Shaping a minibinder for a HIT domain protein

How does a small helical protein grip a surface that mixes nonpolar, polar and charged groups? It has to cover the nonpolar ones without crowding them, and compensate the others for the water it displaces. Here that surface belongs to a HIT domain-containing protein from Pseudomonadota, and the binder has 65 residues. All structures are models, and every effect on binding is a prediction drawn from them rather than a measurement.

Target sequence, possibly one domain of the protein: MHKPFELDRQLLADTLPVGDLPMCRVLLMNDSRYPWLVLVPRRSGLVELDALDRHDRIAVMDDVHCATGALRRACSIDKINLGALGNVVRQLHLHVIGRTHADRAWPAPVWGNGSAIAYPQDAASTRVSTLAGYLAVTRDFRVTEGD

Starting binder: MEEEERRLADFYAPRFKREMRRNPGDEDALRRIVDVLRAIFRDVFGDDDEDFREFLDEFLRLLRR

Computed backbone of the complex, before any changes:
Amino acid sequence: MHKPFELDRQLLADTLPVGDLPMCRVLLMNDSRYPWLVLVPRRSGLVELDALDRHDRIAVMDDVHCATGALRRACSIDKINLGALGNVVRQLHLHVIGRTHADRAWPAPVWGNGSAIAYPQDAASTRVSTLAGYLAVTRDFRVTEGD
Amino acid sequence: MEEEERRLADFYAPRFKREMRRNPGDEDALRRIVDVLRAIFRDVFGDDDEDFREFLDEFLRLLRR
């Protein structure tokens, strides 16, 4: 018996739910300064990418590809940053971040550059809906039932 | 309806229903969802108003289920 997948509490607290791609839970980082998706492979106890077999690693990267496409269609983007840090939240999660030459941190990484600015509620709803819609048309995507 | 159009409709129908339950009579919230649908439809499937109207008619049918 393996445990069911459960999202880390800190990730849940810092993000807005978007939905599920075939392998990853998709979250929007609640920081309006950057269009910033967080992908969490739905595997219980997963801390590092190299703990996945080849098939699942490919599935993760296919989801990253879809997330990148959704960001580019929804937002004006000069560059995508992709990262998996994990020094604070140990559960494996991949950051897919849309960057522009005018954004607050450019050319530095987004970490350590000011404080997050939460989305206003209407803007959050619109961005989540738009990103989820673009993900939905290209893959088997399911909406996370949010309360 | 094309496979990709159905996926879009299937995604937005429950979201639209949820907004209707949470905010009865809030036409602005409903309009925002339709505007998002239109933008995505135009970008992915083409800028044909007749095609979008046919899609929207089917979408509204799904809401009544």
């Amino acid at each position: 018996m393996h445990k069911p997948f459960e999202l880390d509490r800190q990730l849940l607290a810092d993000t807005l739910p978007v939905g599920d791609l075939p392998m990853c839970r998709v979250l929007l980082m609640n920081d309006s300064r950057y269009p910033w998706l967080v992908l969490v492979p739905r595997r219980s106890g997963l801390v590092e990418l190299d703990a996945l077999d080849r098939h699942d690693r490919i599935a993760v990267m296919d989801d990253v590809h879809c997330a990148t496409g959704a960001l580019r269609r929804a937002c004006s983007i000069d560059k995508i940053n992709l990262g998996a840090l994990g020094n604070v939240v140990r559960q494996l999660h991949l950051h897919v971040i849309g960057r522009t030459h005018a954004d607050r941190a450019w050319p530095a990484p987004v970490w350590g550059n000011g404080s997050a600015i939460a989305y206003p509620q209407d803007a959050a709803s619109t961005r989540v809906s738009t990103l989820a819609g673009y993900l939905a048309v290209t893959r088997d995507f399911r909406v996370t039932e949010g309360d | 309806m094309e496979e990709e159009e159905r996926r879009l409709a299937d995604f937005y129908a429950p979201r639209f229903k949820r907004e209707m339950r949470r905010n009865p009579g809030d036409e602005d919230a409903l309009r925002r969802i339709v505007d998002v649908l239109r933008a995505i439809f135009r970008d992915v499937f083409g800028d044909d108003d007749e095609d979008f109207r046919e899609f929207l008619d089917e979408f509204l049918r799904l809401l009544r289920r």

Each step applies mutations to the working design, the best binder so far, and is judged against it. The starting binder has no reliably modelled position on the target.

Problem: What does R7K/R15Y do in the binder's first helix?

Solution: The pair is predicted to be tolerated, with no real change. One mutation keeps a positive charge and the other trades one for an aromatic ring. The binder's placement is uncertain both before and after, so there are no contacts to interpret. The starting sequence remains the working design.

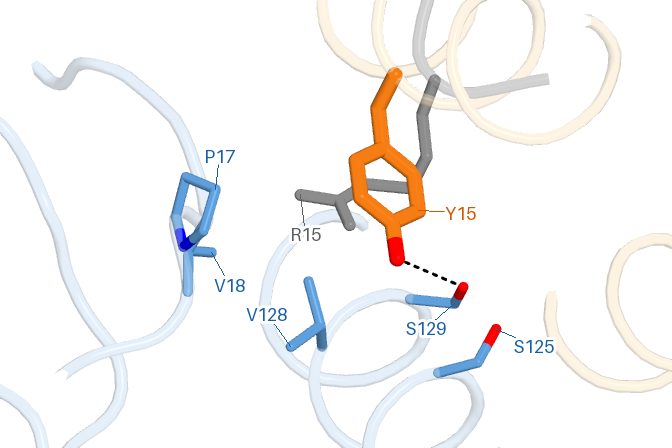
R15Y in overlay near target Pro17, Val18, Ser125, Val128 and Ser129, with the old side chain gray, the new one orange and target residues blue. The close-ups each come from a single predicted structure, whose polar contacts are dashed; the discussion ignores those that don't recur across predictions.

Problem: What happens with V36I/V44M in the second helix?

Solution: This variant is expected to be a stronger binder and becomes the working design. A defined complex now emerges, with binder Ile36 against target Thr126 and Thr130, and binder Met44 against target Arg73, Tyr134 and Val137. Both are longer than valine and plausibly reach nonpolar surface it could not, though their contributions cannot be separated.

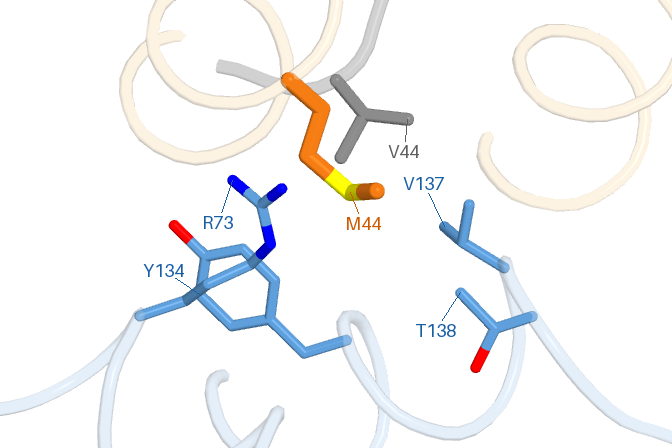
V44M beside target Arg73, Tyr134, Val137 and Thr138.

Problem: How does the second helix respond to D43E/F45K?

Solution: The predicted effect is severely damaging, and the pair is dropped. Binder Asp43 forms a salt bridge with target Arg73 and both hydrogen-bonds to and rests on target Tyr134, while binder Phe45 lies against target Val137. The variant has no dependable placement. Glutamate may carry the charge too far out, and lysine is a poor partner for valine, but either could be responsible.

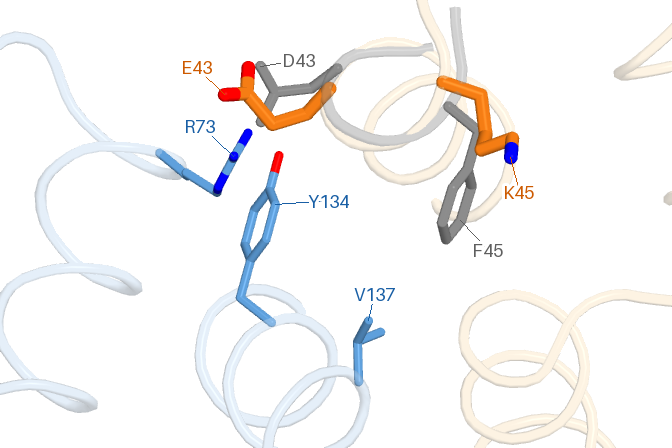
D43E/F45K in overlay with target Arg73, Tyr134 and Val137.

Problem: What comes of F11L/F45H, one mutation in each helix?

Solution: A weaker binder is expected, so neither is kept. Binder Phe11 spreads over target Ala132, Gly133, Ala136, Phe141 and Val143. With leucine there, and a more polar histidine replacing the ring that meets target Val137, the model no longer settles on a binding position.

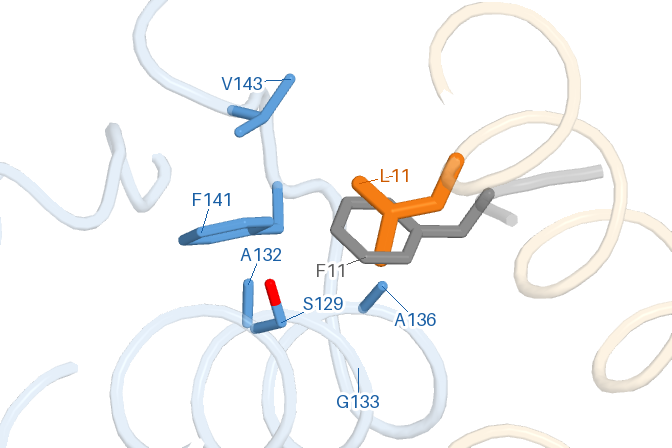
F11L with target Ala132, Gly133, Ala136, Phe141 and Val143.

Problem: What does F11L do alone?

Solution: It is predicted to be damaging and is set aside. The defined placement disappears again, so this mutation could account for the previous result without F45H. Leucine is nonpolar too, which suggests a matter of shape: its branched tip may sit badly where the flat ring fits.

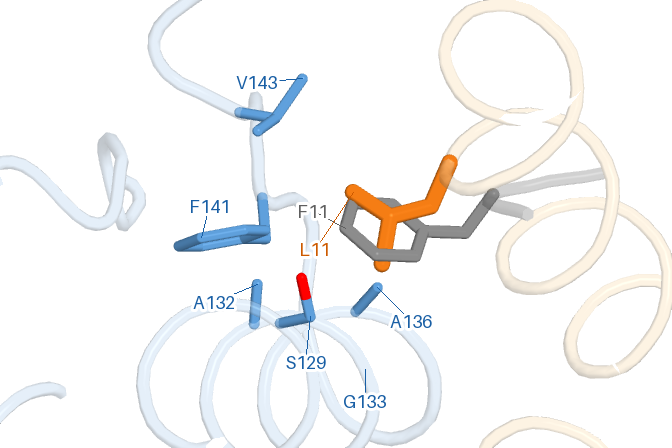
The single mutation F11L near target Ser129, Ala132, Gly133, Ala136, Phe141 and Val143.

Problem: How does F11A/M44E fare across the two helices?

Solution: The variant is expected to be a much weaker binder and is discarded. Alanine removes the ring at binder position 11, and glutamate puts a charge where methionine meets target Arg73, Tyr134 and Val137. No reliable complex remains. Burying a carboxylate beside valine could be costly even with arginine nearby, but this pair does not establish the effect of either mutation alone.

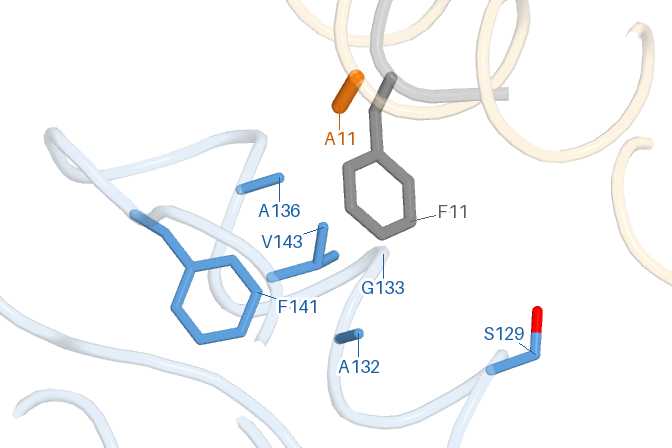
F11A in overlay with target Ala132, Gly133, Ala136, Phe141 and Val143.

Problem: What follows from E4W/D43Y, which adds an aromatic ring to each helix?

Solution: These mutations are predicted to be highly damaging and are not adopted. Binder Glu4 lies against target Val137, and Asp43 pairs with target Arg73. After the change, the binder's position is uncertain. Tyrosine cannot form that salt bridge, and either large ring may crowd the interface.

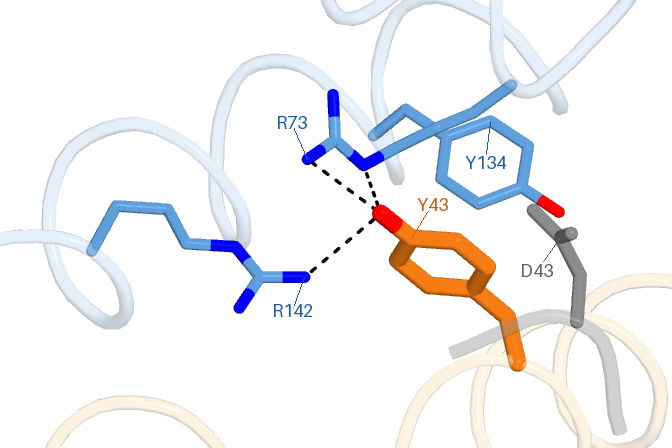
D43Y near target Arg73, Tyr134 and Arg142.

Problem: What is the effect of R32Q/F45Y in the second helix?

Solution: Binding is expected to be far weaker, and the working design stands. Binder Arg32 only grazes target Asp122 and Thr126, and Phe45 touches target Val137, yet the variant loses its defined placement. Removing a positive charge near aspartate, or adding a hydroxyl in a nonpolar setting, might explain it.

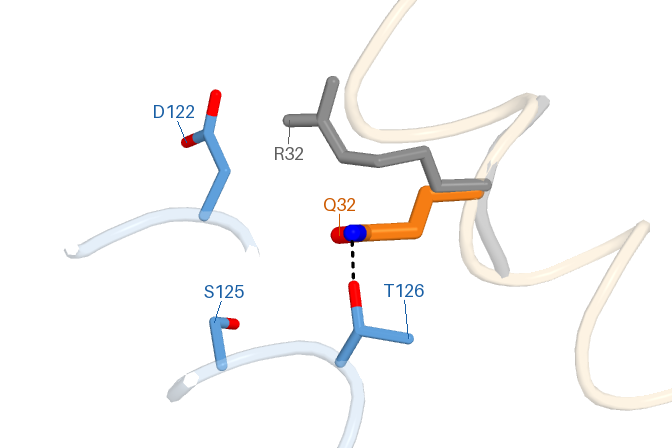
R32Q with target Asp122, Ser125 and Thr126.

Problem: Where does F11S/D43E lead?

Solution: It is predicted to be strongly damaging and goes no further. Serine brings a hydroxyl to the nonpolar patch under binder Phe11, while glutamate lengthens the partner of target Arg73. The complex cannot be modelled with confidence. D43E has now appeared in two poor variants, which casts suspicion on it without isolating it.

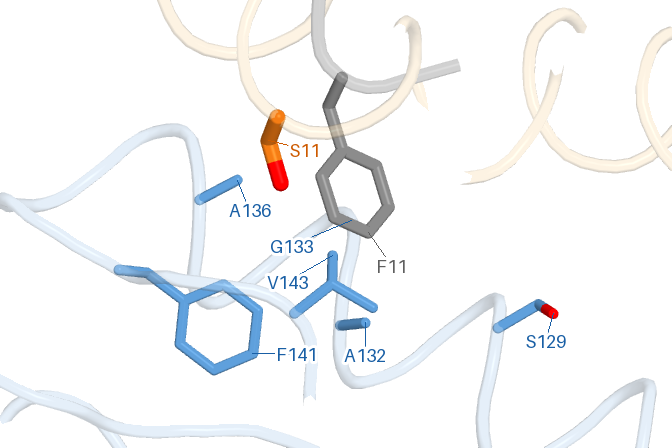
F11S near target Ala132, Gly133, Ala136, Phe141 and Val143.

Problem: What does I40W/M44V do along the second helix?

Solution: The result is expected to be a far weaker binder and is rejected. Binder Ile40 sits against target Gly133 and Tyr134. Glycine lets a helix approach closely, so tryptophan may hold the two proteins apart. Valine also gives up Met44's reach toward target Arg73, Tyr134 and Val137. As in the starting binder, the placement is unresolved.

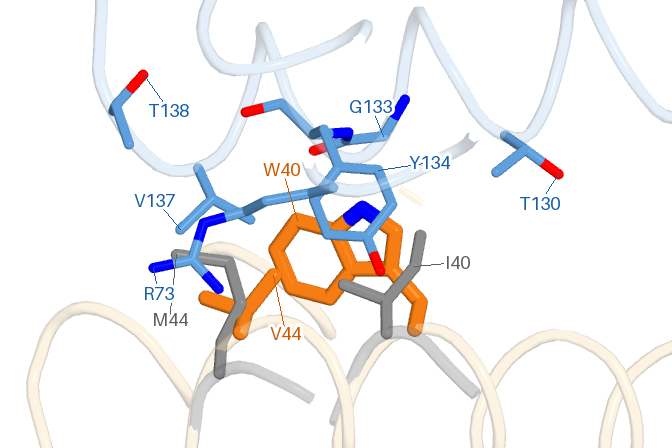
I40W/M44V in overlay with target Arg73, Thr130, Gly133, Tyr134 and Val137.

Problem: How does L8Y/I36S play out, with one change per helix?

Solution: The prediction is heavily damaging, so both mutations are left behind. Binder Leu8 contacts target Val137, and Ile36 contacts target Thr126 and Thr130. The variant has no trustworthy position. Tyrosine may be too bulky, while serine offers little carbon surface to the threonine methyl groups.

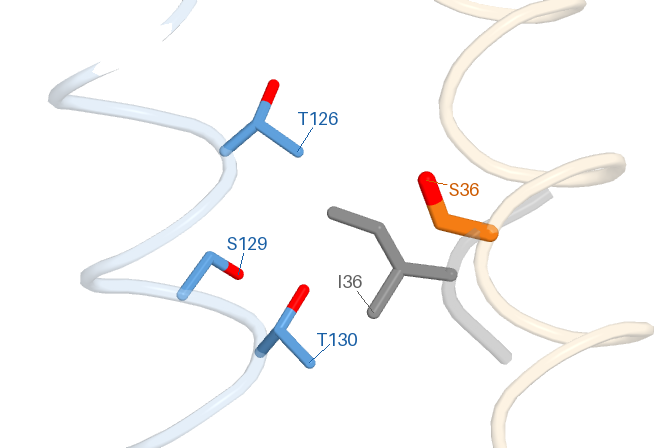
I36S in overlay with target Thr126, Ser129 and Thr130.

Problem: What about E4Q/N23E, in the first helix and the loop after it?

Solution: This pair is predicted to be advantageous and enters the working design. Binder Gln4 rests on target Val137 as glutamate does, and position 23 has no consistent target contact before or after. Binder Arg7 even loses a hydrogen bond to the Val137 backbone. The contacts do not explain the gain, although a neutral amide may be easier than a charge to place beside valine.

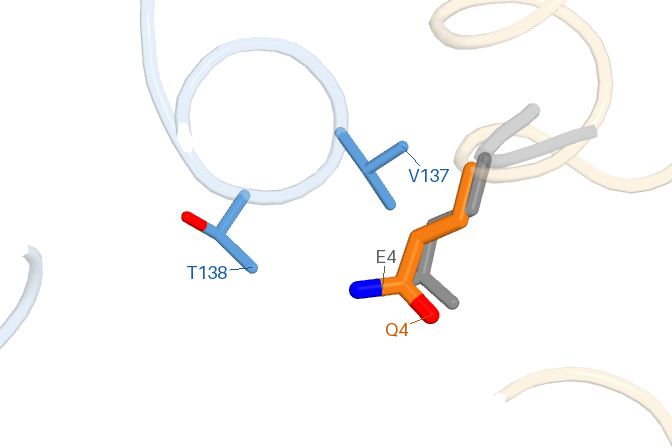
E4Q beside target Val137 and Thr138.

Problem: How does I36F/D43N affect the second helix?

Solution: A much weaker binder is expected, and the pair is not retained. Binder Ile36 now only brushes target Thr126, Ser129 and Thr130, and a phenyl ring may not fit there. Asparagine keeps roughly the shape of Asp43 but lacks the charge that pairs with target Arg73. The placement becomes unreliable, with the cause open between the two.

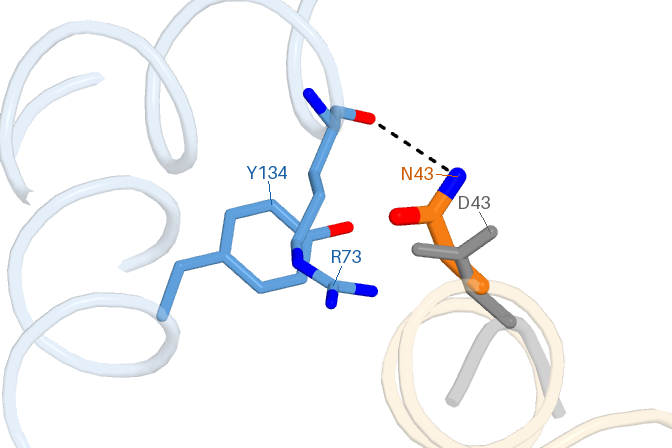
D43N with target Arg73 and Tyr134.

Problem: What does R15L bring to the first helix?

Solution: The mutation is predicted to be advantageous and is carried forward. Binder Arg15 makes only glancing contact with target Ser129 and Val143, and Leu15 has no persistent contact at this stage. No new interaction accounts for the result. One possibility is that it helps to remove a charge with no acidic partner on the target.

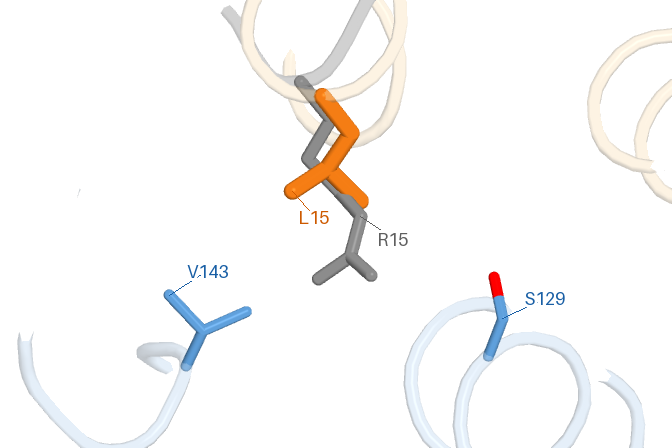
R15L near target Ser129 and Val143.

Problem: What is the consequence of I33H in the second helix?

Solution: It is predicted to be damaging, and the working design keeps isoleucine. Binder Ile33 makes no steady contact with the target, whereas histidine just reaches target Ser129. Binder Tyr12 gains a hydrogen bond to that serine, but Met44 loses its packing against target Val137. The binder may shift in a way that, in this sequence, costs more than it returns.

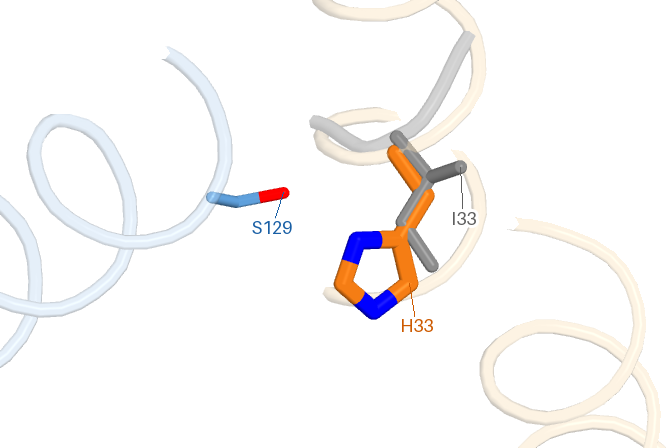
I33H beside target Ser129.

Problem: What does R22K do at the end of the first helix?

Solution: It is predicted to be tolerated, leaving binding about the same, and is not taken up. Neither residue has a lasting contact with the target, and both are long and positive, which fits the lack of effect.

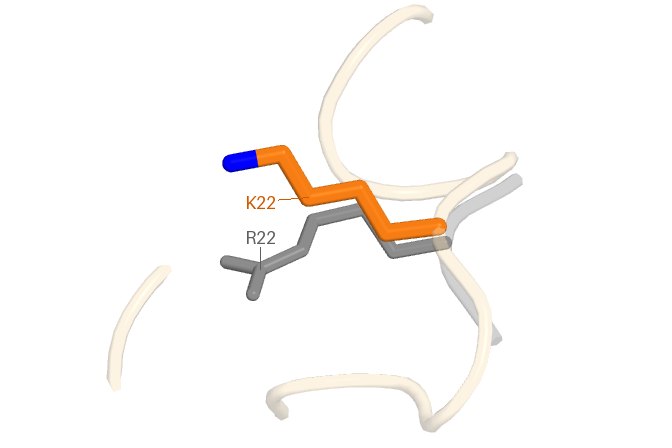
R22K, with no target residue close enough to be drawn.

Problem: How does Q4R fare near the start of the first helix?

Solution: This variant is expected to be a weaker binder, so glutamine stays. Both side chains lie against target Val137, and the contacts show no clear cause. A neutral residue may suit this spot better, and positive charge is generally unfavorable near the start of a helix.

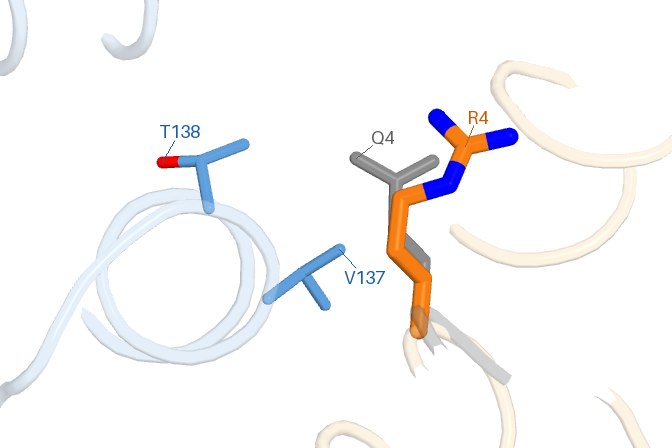
Q4R beside target Val137 and Thr138.

Problem: What happens when F11A/I33H alters both helices?

Solution: The combination is predicted to be highly advantageous and becomes the working design. Binder Ala11 only skims target Ala136, Phe141 and Val143, where the ring makes broad contact, and His33 lightly touches target Ser125 and Ser129. Elsewhere, binder Gln4 and Arg7 gain hydrogen bonds to the backbone of target Val137, and Leu8 gains packing on target Gly133. Binder Arg7 gives up its packing on Val137 and its bond to the target Arg139 backbone, and Tyr12 loses a bond to the target Ser129 backbone.

Removing the ring may let the first helix settle differently, an adjustment that leucine could still be too large to allow. Since I33H alone is predicted to be damaging in this same design, F11A makes the difference when His33 is present. Whether it would help without His33 is unknown, and the earlier poor result for F11A includes M44E in a different background.

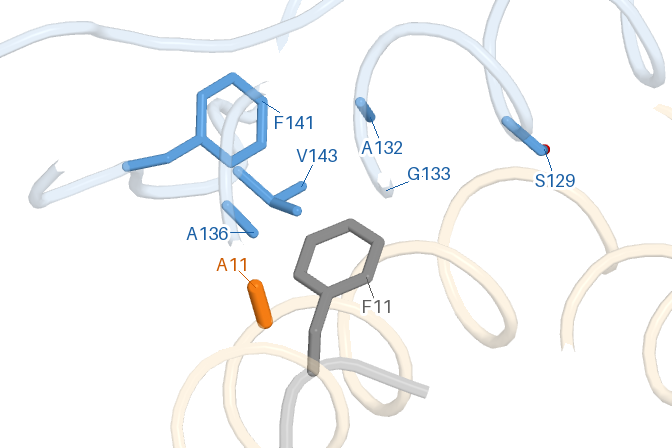
F11A with target Ser129, Ala132, Gly133, Ala136, Phe141 and Val143.

Problem: What does L15R/L37G do, with a mutation in each helix?

Solution: It is expected to give a far weaker binder and is not kept. Binder Leu15 by now packs against target Ser129, Ala132 and Val143. Arginine instead touches target Val128 and Val143 and hydrogen-bonds to Ser129. Binder His33 gains hydrogen bonds to target Ser125 and Ser129, and Arg32 gains contact with target Asp122, but binder Arg18 loses its hold on target Pro17 and Val18. Position 37 has no steady target contact either way, though glycine could destabilize the helix. Reversing the helpful R15L probably contributes too.

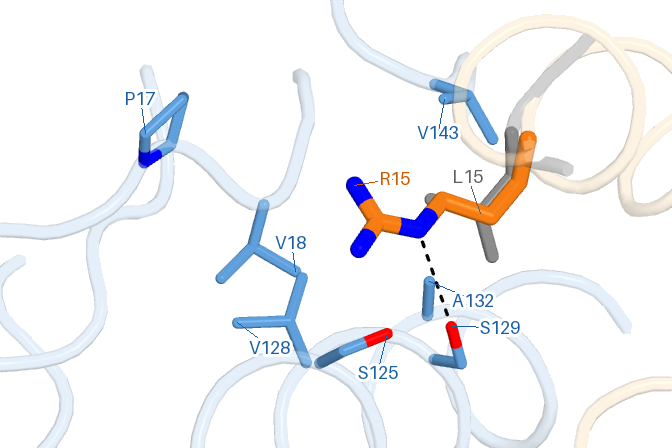
L15R near target Pro17, Val18, Val128, Ser129, Ala132 and Val143.

The best design overall carries E4Q/F11A/R15L/N23E/I33H/V36I/V44M. It is expected to be a much stronger binder than the start, and its interface is modelled with confidence.

Final binder: MEEQERRLADAYAPLFKREMRREPGDEDALRRHVDILRAIFRDMFGDDDEDFREFLDEFLRLLRR

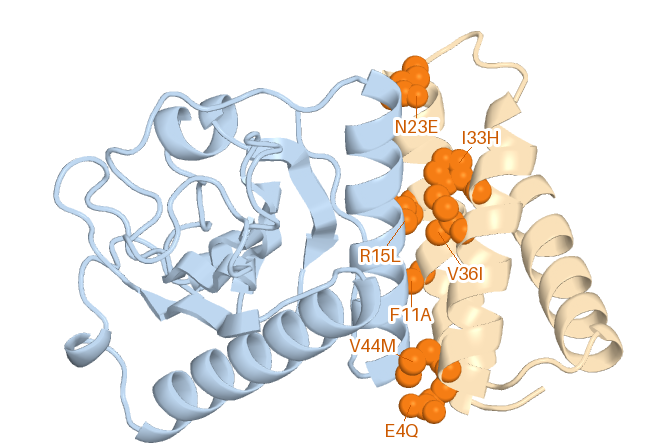
The whole final complex, with the target pale blue, the binder pale orange and side chains that differ from the start as orange spheres.

What, then, does this target want? The predictions favor two helices that lay moderately sized nonpolar side chains along the target helix from Thr126 to Val137. Binder Leu8, Leu15, Ile36, Ile40, Met44 and Phe45 provide most of that packing, with Tyr12 against target Ser129. At binder position 11 they favor a small alanine, at least together with His33, and at position 4 a neutral glutamine, which joins Arg7 in bonding to the target Val137 backbone.

Polar partners surround this center. Binder Asp43 pairs with target Arg73 and Tyr134, and every variant replacing it is predicted to be much weaker, though each carries a second mutation. Binder Arg32 pairs with target Asp122. Binder Arg18 bonds to the backbone of target Pro17, Val18 and Thr144, Glu19 to target Ser125, and Arg21 pairs with target Glu145, although these three binder positions are untested.

The predictions disfavor leucine at binder position 11 and arginine at 4 or 15. On the weaker evidence of paired mutations, they also argue against large rings at 8, 36 or 40, polar or charged residues at 36, 44 or 45, and glycine at 37. Above all, they favor judging a side chain by its fit with its neighbors, since extra contacts do not always bring stronger predicted binding.